The binder covers a patch of a DUF985 domain-containing protein that is built mostly from loops. A short nonpolar stretch lies beside a segment carrying a tryptophan and several acidic side chains, and next to these runs a charged, proline-rich C-terminal tail.

The target sequence is: MSTDPAELDAGRALAQSLQLEPLALEGGRFRRTFTGGGISAILYMLIGSDFSAMHRLGSDEVYFHHQGAPLRLLLIEPTGAAHEVVLGPDVAAGQLPQLHVPGGWWQGSSSAGAWTLVSTVVAPEFSWDDIVLGDRQELTALAPGAAERIGQLTRDEPPR

The starting design, a helical minibinder of 92 residues, is: MLEEFIEILIEASDDPEIRRILEELKSASYEEVKKRFRELQEGDEELKEKLVEAGIRAFKRHGRRIMWRFAVKFSGTARVFQEALQQLNKEE

In silico complex, binder last:
């Protein structure tokens, strides 16, 4: 499913239509749509093998699912408690259409299919001083029970 | 790792002012490095661009894998890495 060429092409076409650009550190594609009033908002999309690398913000972040496959998130509390959450439209199946990630929590995600389009809002406004990328070894030490997922959501090289 | 990272940027910089700033940071704490990088990013656009150029050269000279380890370890300097990688990705 996630490797269907036609679905991948549809995702790429949508990203182009929305004028999404690569997000060089985290991965995926995005466009900042609003900054003001104490918040920042983006459209964010994962296509194919893209993933949102594990990272932490001091600000609170709220995710909104829009289109495509569900988004599979790994969240890790500062204490090391790990949560796997699925953001998507199928509430009967336990998916959440909206998700709050508290400030200070580690977060990473991947699409459950060929592509996923979400938006996120961050409060206070996003600052590059605020983002911390997750180190695979440090996160695995913090949350050893999530080691496999952490490995899937961390990179040895920057995203292309 | 921090001192090695700063030395790599010094080696990659051909701007006298950026080199001078980076030389001052060789023995600095990570918190001091973050503060100085933030000041450059928010202040003088020309100096910010010179720092990003040093980042681009460092990525080209040492490779994306090696430089990525620094980016993850010192993500408080993430804006420089974000901008350098954006430029490199456009150049292919």
């Amino acid at each position: 499913m996630s490797t269907d060429p036609a679905e991948l092409d549809a995702g790429r076409a949508l990203a182009q239509s929305l004028q999404l650009e690569p997000l060089a550190l985290e991965g995926g594609r995005f466009r900042r749509t609003f900054t003001g009033g104490g918040i920042s908002a983006i459209l964010y999309m994962l296509i194919g093998s893209d993933f949102s690398a594990m990272h932490r913000l001091g600000s609170d972040e709220v995710y909104f699912h829009h289109q495509g496959a569900p988004l599979r998130l790994l969240l890790i509390e500062p204490t090391g408690a790990a949560h796997e959450v699925v953001l998507g439209p199928d509430v009967a199946a336990g998916q959440l259409p909206q998700l709050h990630v508290p400030g200070g929590w580690w977060q990473g995600s991947s699409s459950a299919g060929a592509w996923t389009l979400v938006s996120t809002v961050v409060a206070p406004e996003f600052s590059w001083d605020d983002i911390v990328l997750g180190d695979r070894q440090e996160l695995t030490a913090l949350a050893p029970g999530a080691a496999e997922r952490i490995g899937q959501l961390t990179r040895d090289e920057p995203p292309r | 790792m921090l001192e090695e990272f700063i030395e790599i940027l010094i080696e990659a910089s051909d701007d006298p002012e950026i080199r001078r700033i980076l030389e001052e940071l060789k023995s600095a704490s990570y918190e001091e490095v973050k503060k100085r990088f933030r000041e450059l990013q928010e202040g003088d656009e020309e100096l910010k661009e010179k720092l990003v150029e040093a980042g681009i050269r460092a990525f080209k000279r040492h490779g994306r894998r090696i430089m990525w380890r620094f980016a993850v370890k010192f993500s408080g300097t993430a804006r420089v890495f974000q901008e350098a990688l954006q430029q490199l990705n456009k150049e292919e």

Every structure and outcome here is computed, and none is measured in an assay. Each trial is compared with its parent, the best design up to that point.

Under R65H/N89Q, the predicted affinity moves sharply downward. In the parent, R65 on binder helix 5 forms salt bridges with target D156 and E157, while N89 on helix 6 only grazes the target. The variant cannot be placed reliably, so neither change can be singled out.

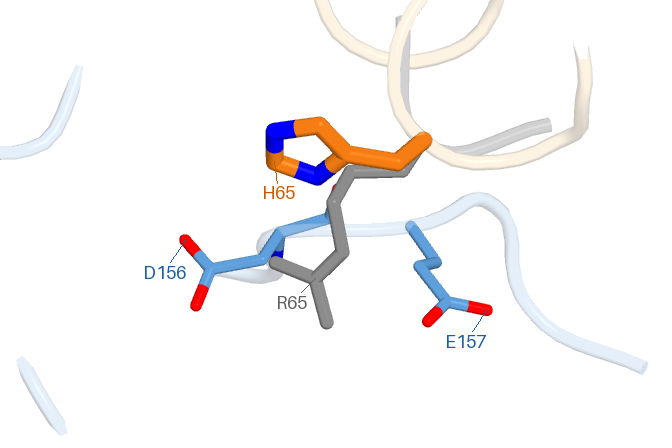
R65H, overlaid on the parent's pose near target D156 and E157, with the old side chain gray, the new one orange and target residues blue. Each close-up shows one of several predicted models, with close polar atoms joined by dashes; the text follows the consensus of the predictions, so the two can differ.

After F59L/R79L, the binder is expected to hold on about as tightly as the parent, which stays. Binder F59 brushes target P158 and R79 lies against target W128, but neither leucine keeps a steady contact. Binder Q82 also loses its hold on target L25. These contacts appear dispensable in this setting.

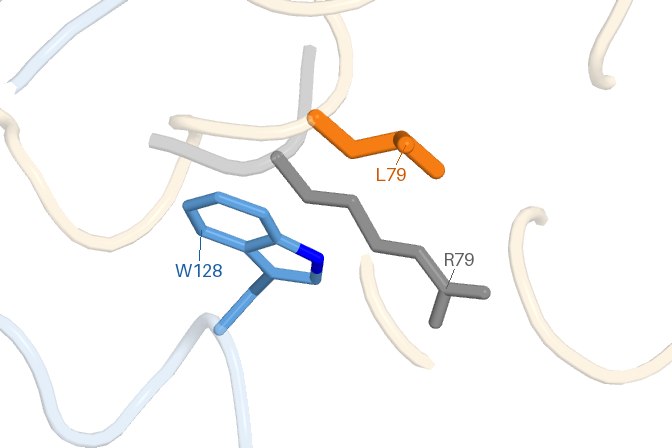
R79L beside target W128.

Following R64W/N89S, the design is predicted to bind far less tightly. Binder R64 rests on target P158 and hydrogen-bonds to the backbone of P159, despite the like charge of target R160 nearby. No dependable complex emerges for the variant. A rigid indole may follow the tail less well than a flexible arginine, although the shortening at binder position 89 could also matter.

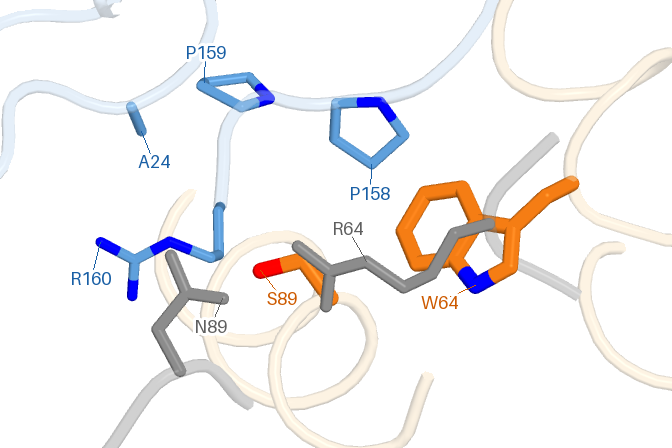
R64W/N89S with target A24, P158, P159 and R160.

On this prediction, V72N/A78Y would make binding much weaker. Binder V72 sits against target D135, and A78 lies just within reach of target L25, W128 and I131. The variant's placement is uncertain. Tyrosine might crowd that space, or asparagine might be a poor substitute for valine's nonpolar surface.

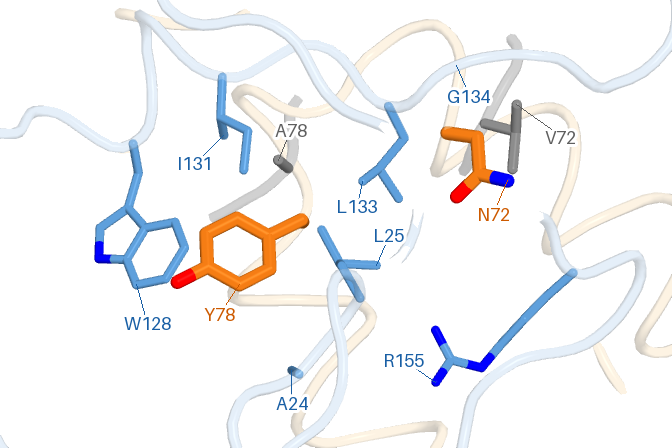
V72N/A78Y among target residues including L25, W128, I131 and L133.

With R64V/S75E, modelled binding worsens greatly, and no convincing arrangement is found. S75, in a binder loop, nestles against target V132 and L133 and hydrogen-bonds to the L133 backbone. Glutamate would bring bulk and negative charge to an already acidic region, while valine cannot make arginine's side-chain hydrogen bonds at binder position 64. Either could be responsible.

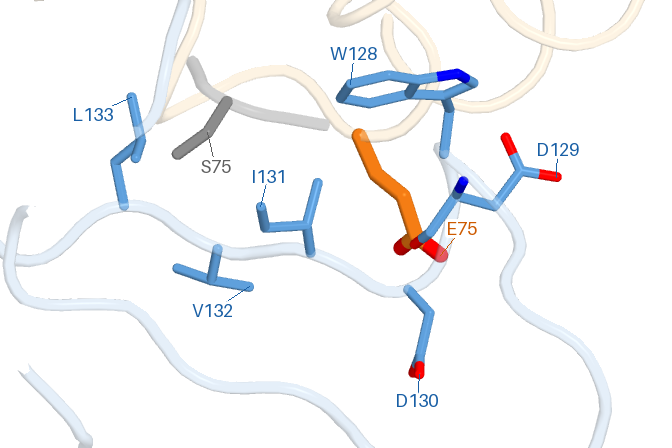
S75E, overlaid on the parent's pose, beside target residues W128 through L133.

Under R38L/V72S, the computed affinity falls steeply. Leucine cannot keep the salt bridge from R38, on binder helix 3, to target D129, and serine offers less surface to target D135 than valine does. Both are plausible costs, but there is no trustworthy structure of the variant to check them against.

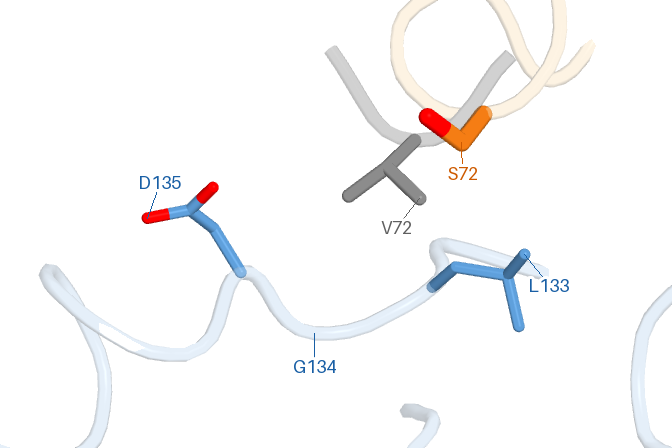
V72S near target L133, G134 and D135.

After R79H/L85I, the binder is predicted to grip the target more tightly, and this variant becomes the parent. Both helix 6 positions keep their partners, H79 against target W128 and I85 against target A24 and P158. The differences lie elsewhere: binder A78 now meets target L25, and binder N89 hydrogen-bonds to the target P159 backbone and leans on R160. Binder K73 loses its salt bridge to target E138, and Q82 its packing against target L25. Helix 6 may be seating itself better, though the credit belongs to the pair.

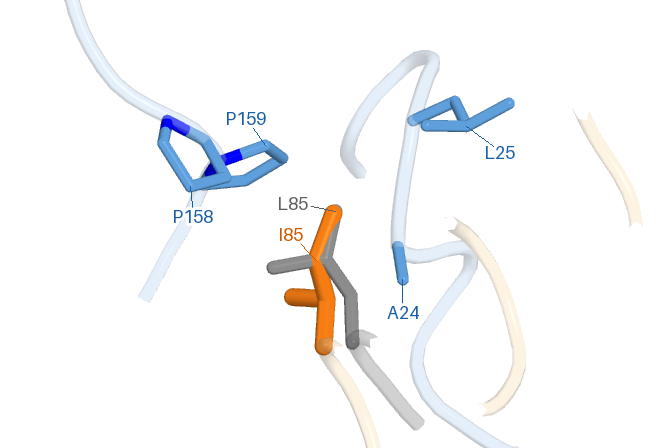
L85I with target A24, L25, P158 and P159.

Following I18V/A78S, the design is expected to bind about as tightly as the parent, and the changes are dropped. Binder position 18 has no steady target contact in either form. A78 touches target L25 and W128; serine keeps the first contact and trades the second for a hydrogen bond to the W128 backbone. A small polar side chain seems to fit without adding much.

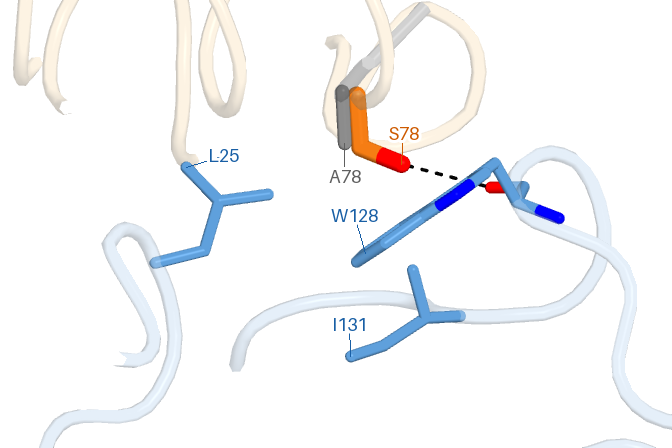
A78S with target L25, W128 and I131.

On this prediction, W68I/I85V would make binding far weaker. Binder W68 is the hub of the interface, touching target L25, L133 and the whole run from R155 to P159, with a hydrogen bond to the R155 backbone. Isoleucine has neither the broad ring nor its NH donor, and the variant finds no clear binding mode. Losing the tryptophan is the likelier cause, but trimming binder I85 beside target A24 and P158 may contribute.

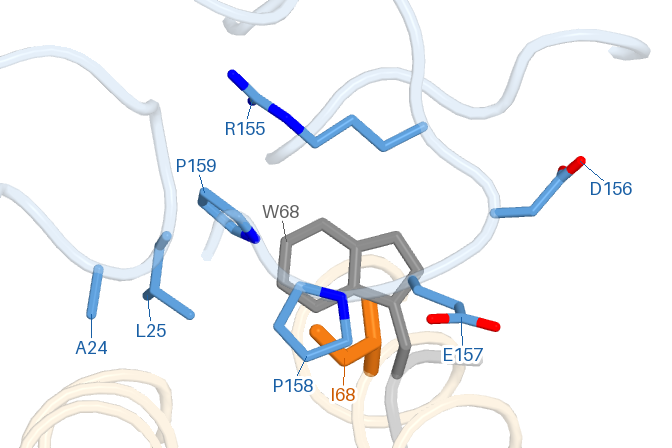
W68I, overlaid on the parent's pose, with target A24, L25 and R155 through P159.

For S13A, predicted binding holds, and the parent is retained. This binder loop position makes no lasting contact as serine or alanine. Binder A78 loses its packing against target W128, at no evident cost.

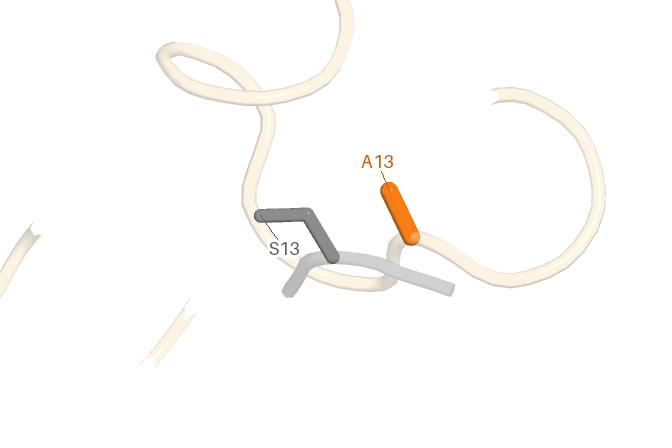
S13A, with no target residue near enough to draw.

Under Q86L, the modelled affinity moves upward, and the change is carried forward. Q86, on binder helix 6, hydrogen-bonds to the backbone of target P22, whereas leucine lies against both P22 and A24. This single change can take the credit. Presumably the proline ring and alanine methyl reward nonpolar cover more than a hydrogen bond that competes with water.

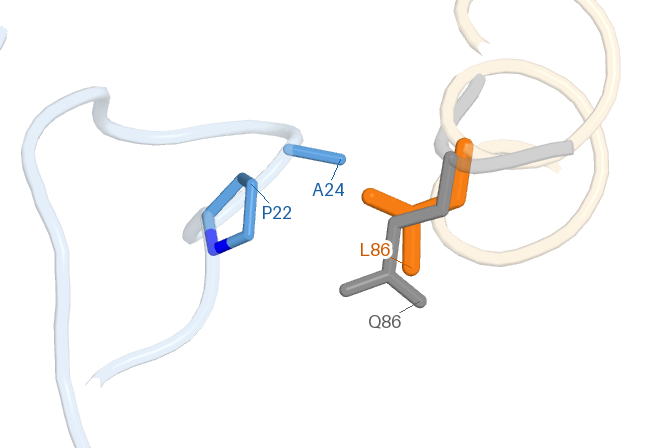
Q86L beside target P22 and A24.

After R65N/V72N, the binder is predicted to hold on much more loosely than the parent. There, binder R65 lies along target E157, and V72 touches target L133 and D135. The variant has no reliable placement. A polar replacement for V72 again accompanies a large loss, suggesting a need for nonpolar packing, although it never comes alone.

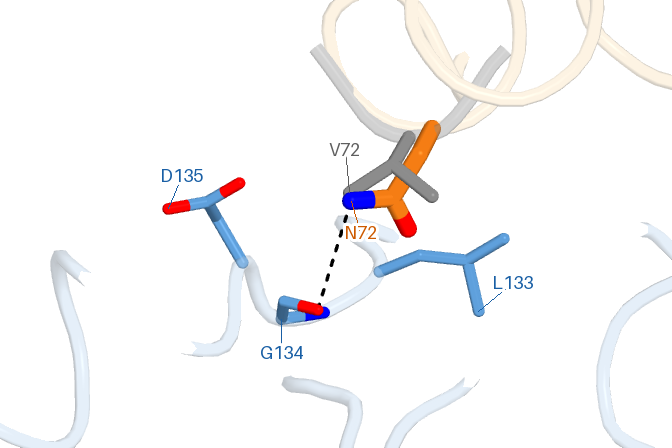
V72N near target L133, G134 and D135.

Following R64L/K73L, the design is expected to bind far less tightly, and its position on the target is unresolved. Binder R64 lies against target P158 and R160, while K73 hardly reaches target E138. That makes R64 the stronger suspect, though removing two positive charges opposite an acidic surface could itself hurt.

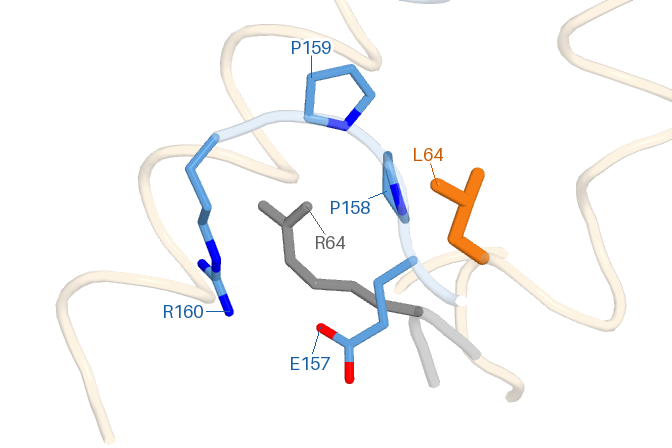
R64L, overlaid on the parent's pose, with target E157 through R160.

On this prediction, R64I/S75A would weaken binding greatly. Binder I64 touches target E157 and P158 but lacks arginine's contact with R160. Binder A75 still meets target L133, but loses serine's backbone hydrogen bond there and its contact with V132. A new hydrogen bond from binder K34 to the target D129 backbone apparently does not compensate.

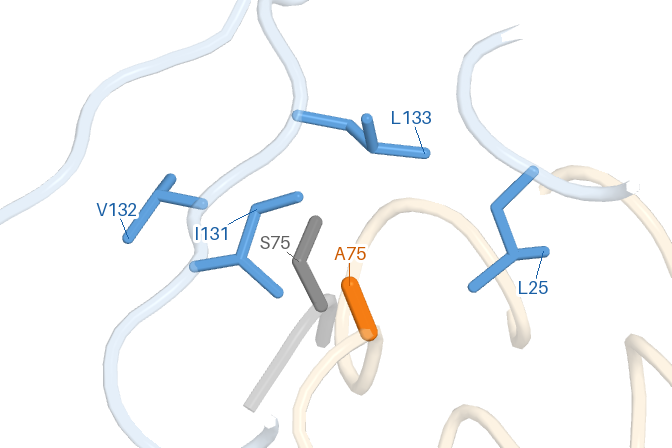
S75A with target L25, I131, V132 and L133.

With R65E/E92K, computed binding is about level, so the parent stays. Binder E65 puts a negative charge near target E157, and K92 gives up the salt bridge that E92 makes with target R160. Both look unfavorable, but binder R64 gains a salt bridge to target E157, which may offset them. A positive charge at position 65 is evidently not essential here.

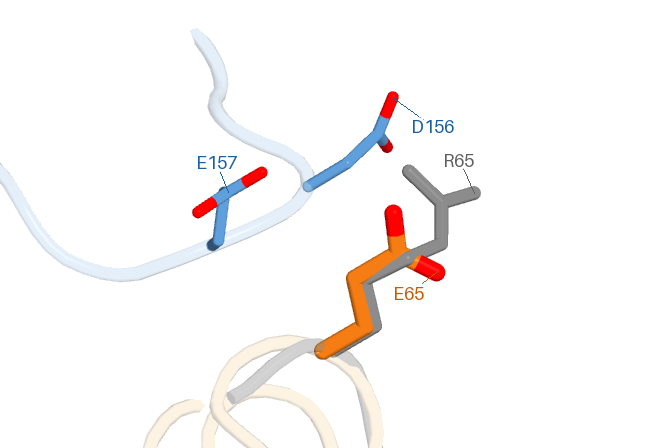
R65E near target D156 and E157.

Under G55V/I66V, the predicted affinity rises, giving a new parent. These positions, on binder helices 4 and 5, make no steady target contact before or after. Binder R65 gains a salt bridge to target D156, but binder E42 approaches the like-charged target D129, S75 lets go of target L133, and A78 of target L25. The contacts do not explain the gain; altered packing within the binder is one possibility.

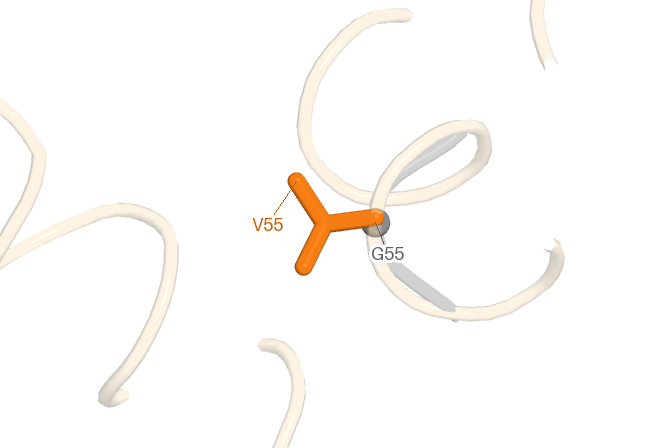
G55V, with no target residue near enough to draw.

After K34R/Q82M, the binder is modelled as holding on far more loosely than the parent. Binder Q82 fits against target L23, A24 and W128 and hydrogen-bonds to the backbone of A24 and L25. Methionine still touches A24 and W128 but makes neither bond, and binder L86 slips off target P22. Binder R34 and S75 gain hydrogen bonds to the backbone of target D129 and L133, respectively, so the missing glutamine amide is the more probable cause.

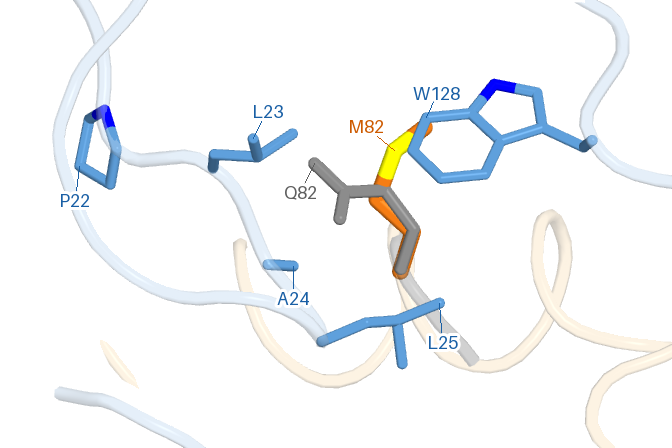
Q82M with target P22 through L25 and W128.

The best design overall carries G55V/I66V/R79H/L85I/Q86L. It is predicted to bind far better than the start, with a confidently modelled interface.

Its sequence is: MLEEFIEILIEASDDPEIRRILEELKSASYEEVKKRFRELQEGDEELKEKLVEAVIRAFKRHGRRVMWRFAVKFSGTAHVFQEAILQLNKEE

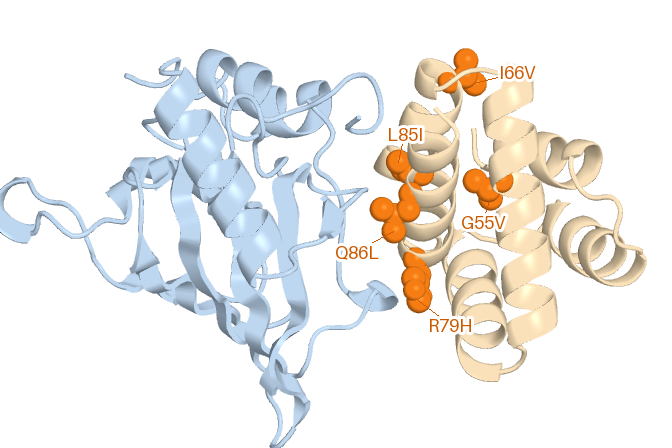
The final complex, with the target pale blue, the binder pale orange and side chains that differ from the start as orange spheres.

For this target, the predictions favor an interface carried by binder helices 5 and 6. On helix 5, that means a tryptophan at 68 spanning target L25, L133 and the tail, an arginine at 64 reaching the tail's backbone, and a nonpolar valine at 72. On helix 6, they favor a glutamine at 82 to bond with the backbone of target A24 and L25, a small residue at 78, H79 together with I85, and a leucine at 86 over target P22 and A24. Only that leucine's benefit is isolated; the other preferences are inferred from paired changes. Away from the contact surface, binder V55 and V66 help as a pair.

Binder R38, R65, K73 and E92 supply salt bridges, though the charges at 65 and 92 can be reversed together with little predicted effect. The changes to avoid are those that accompany large predicted losses, chiefly hydrophobic replacements for R64 or Q82, a smaller side chain at 68, polar ones at 72, bulk at 78 and replacement of S75.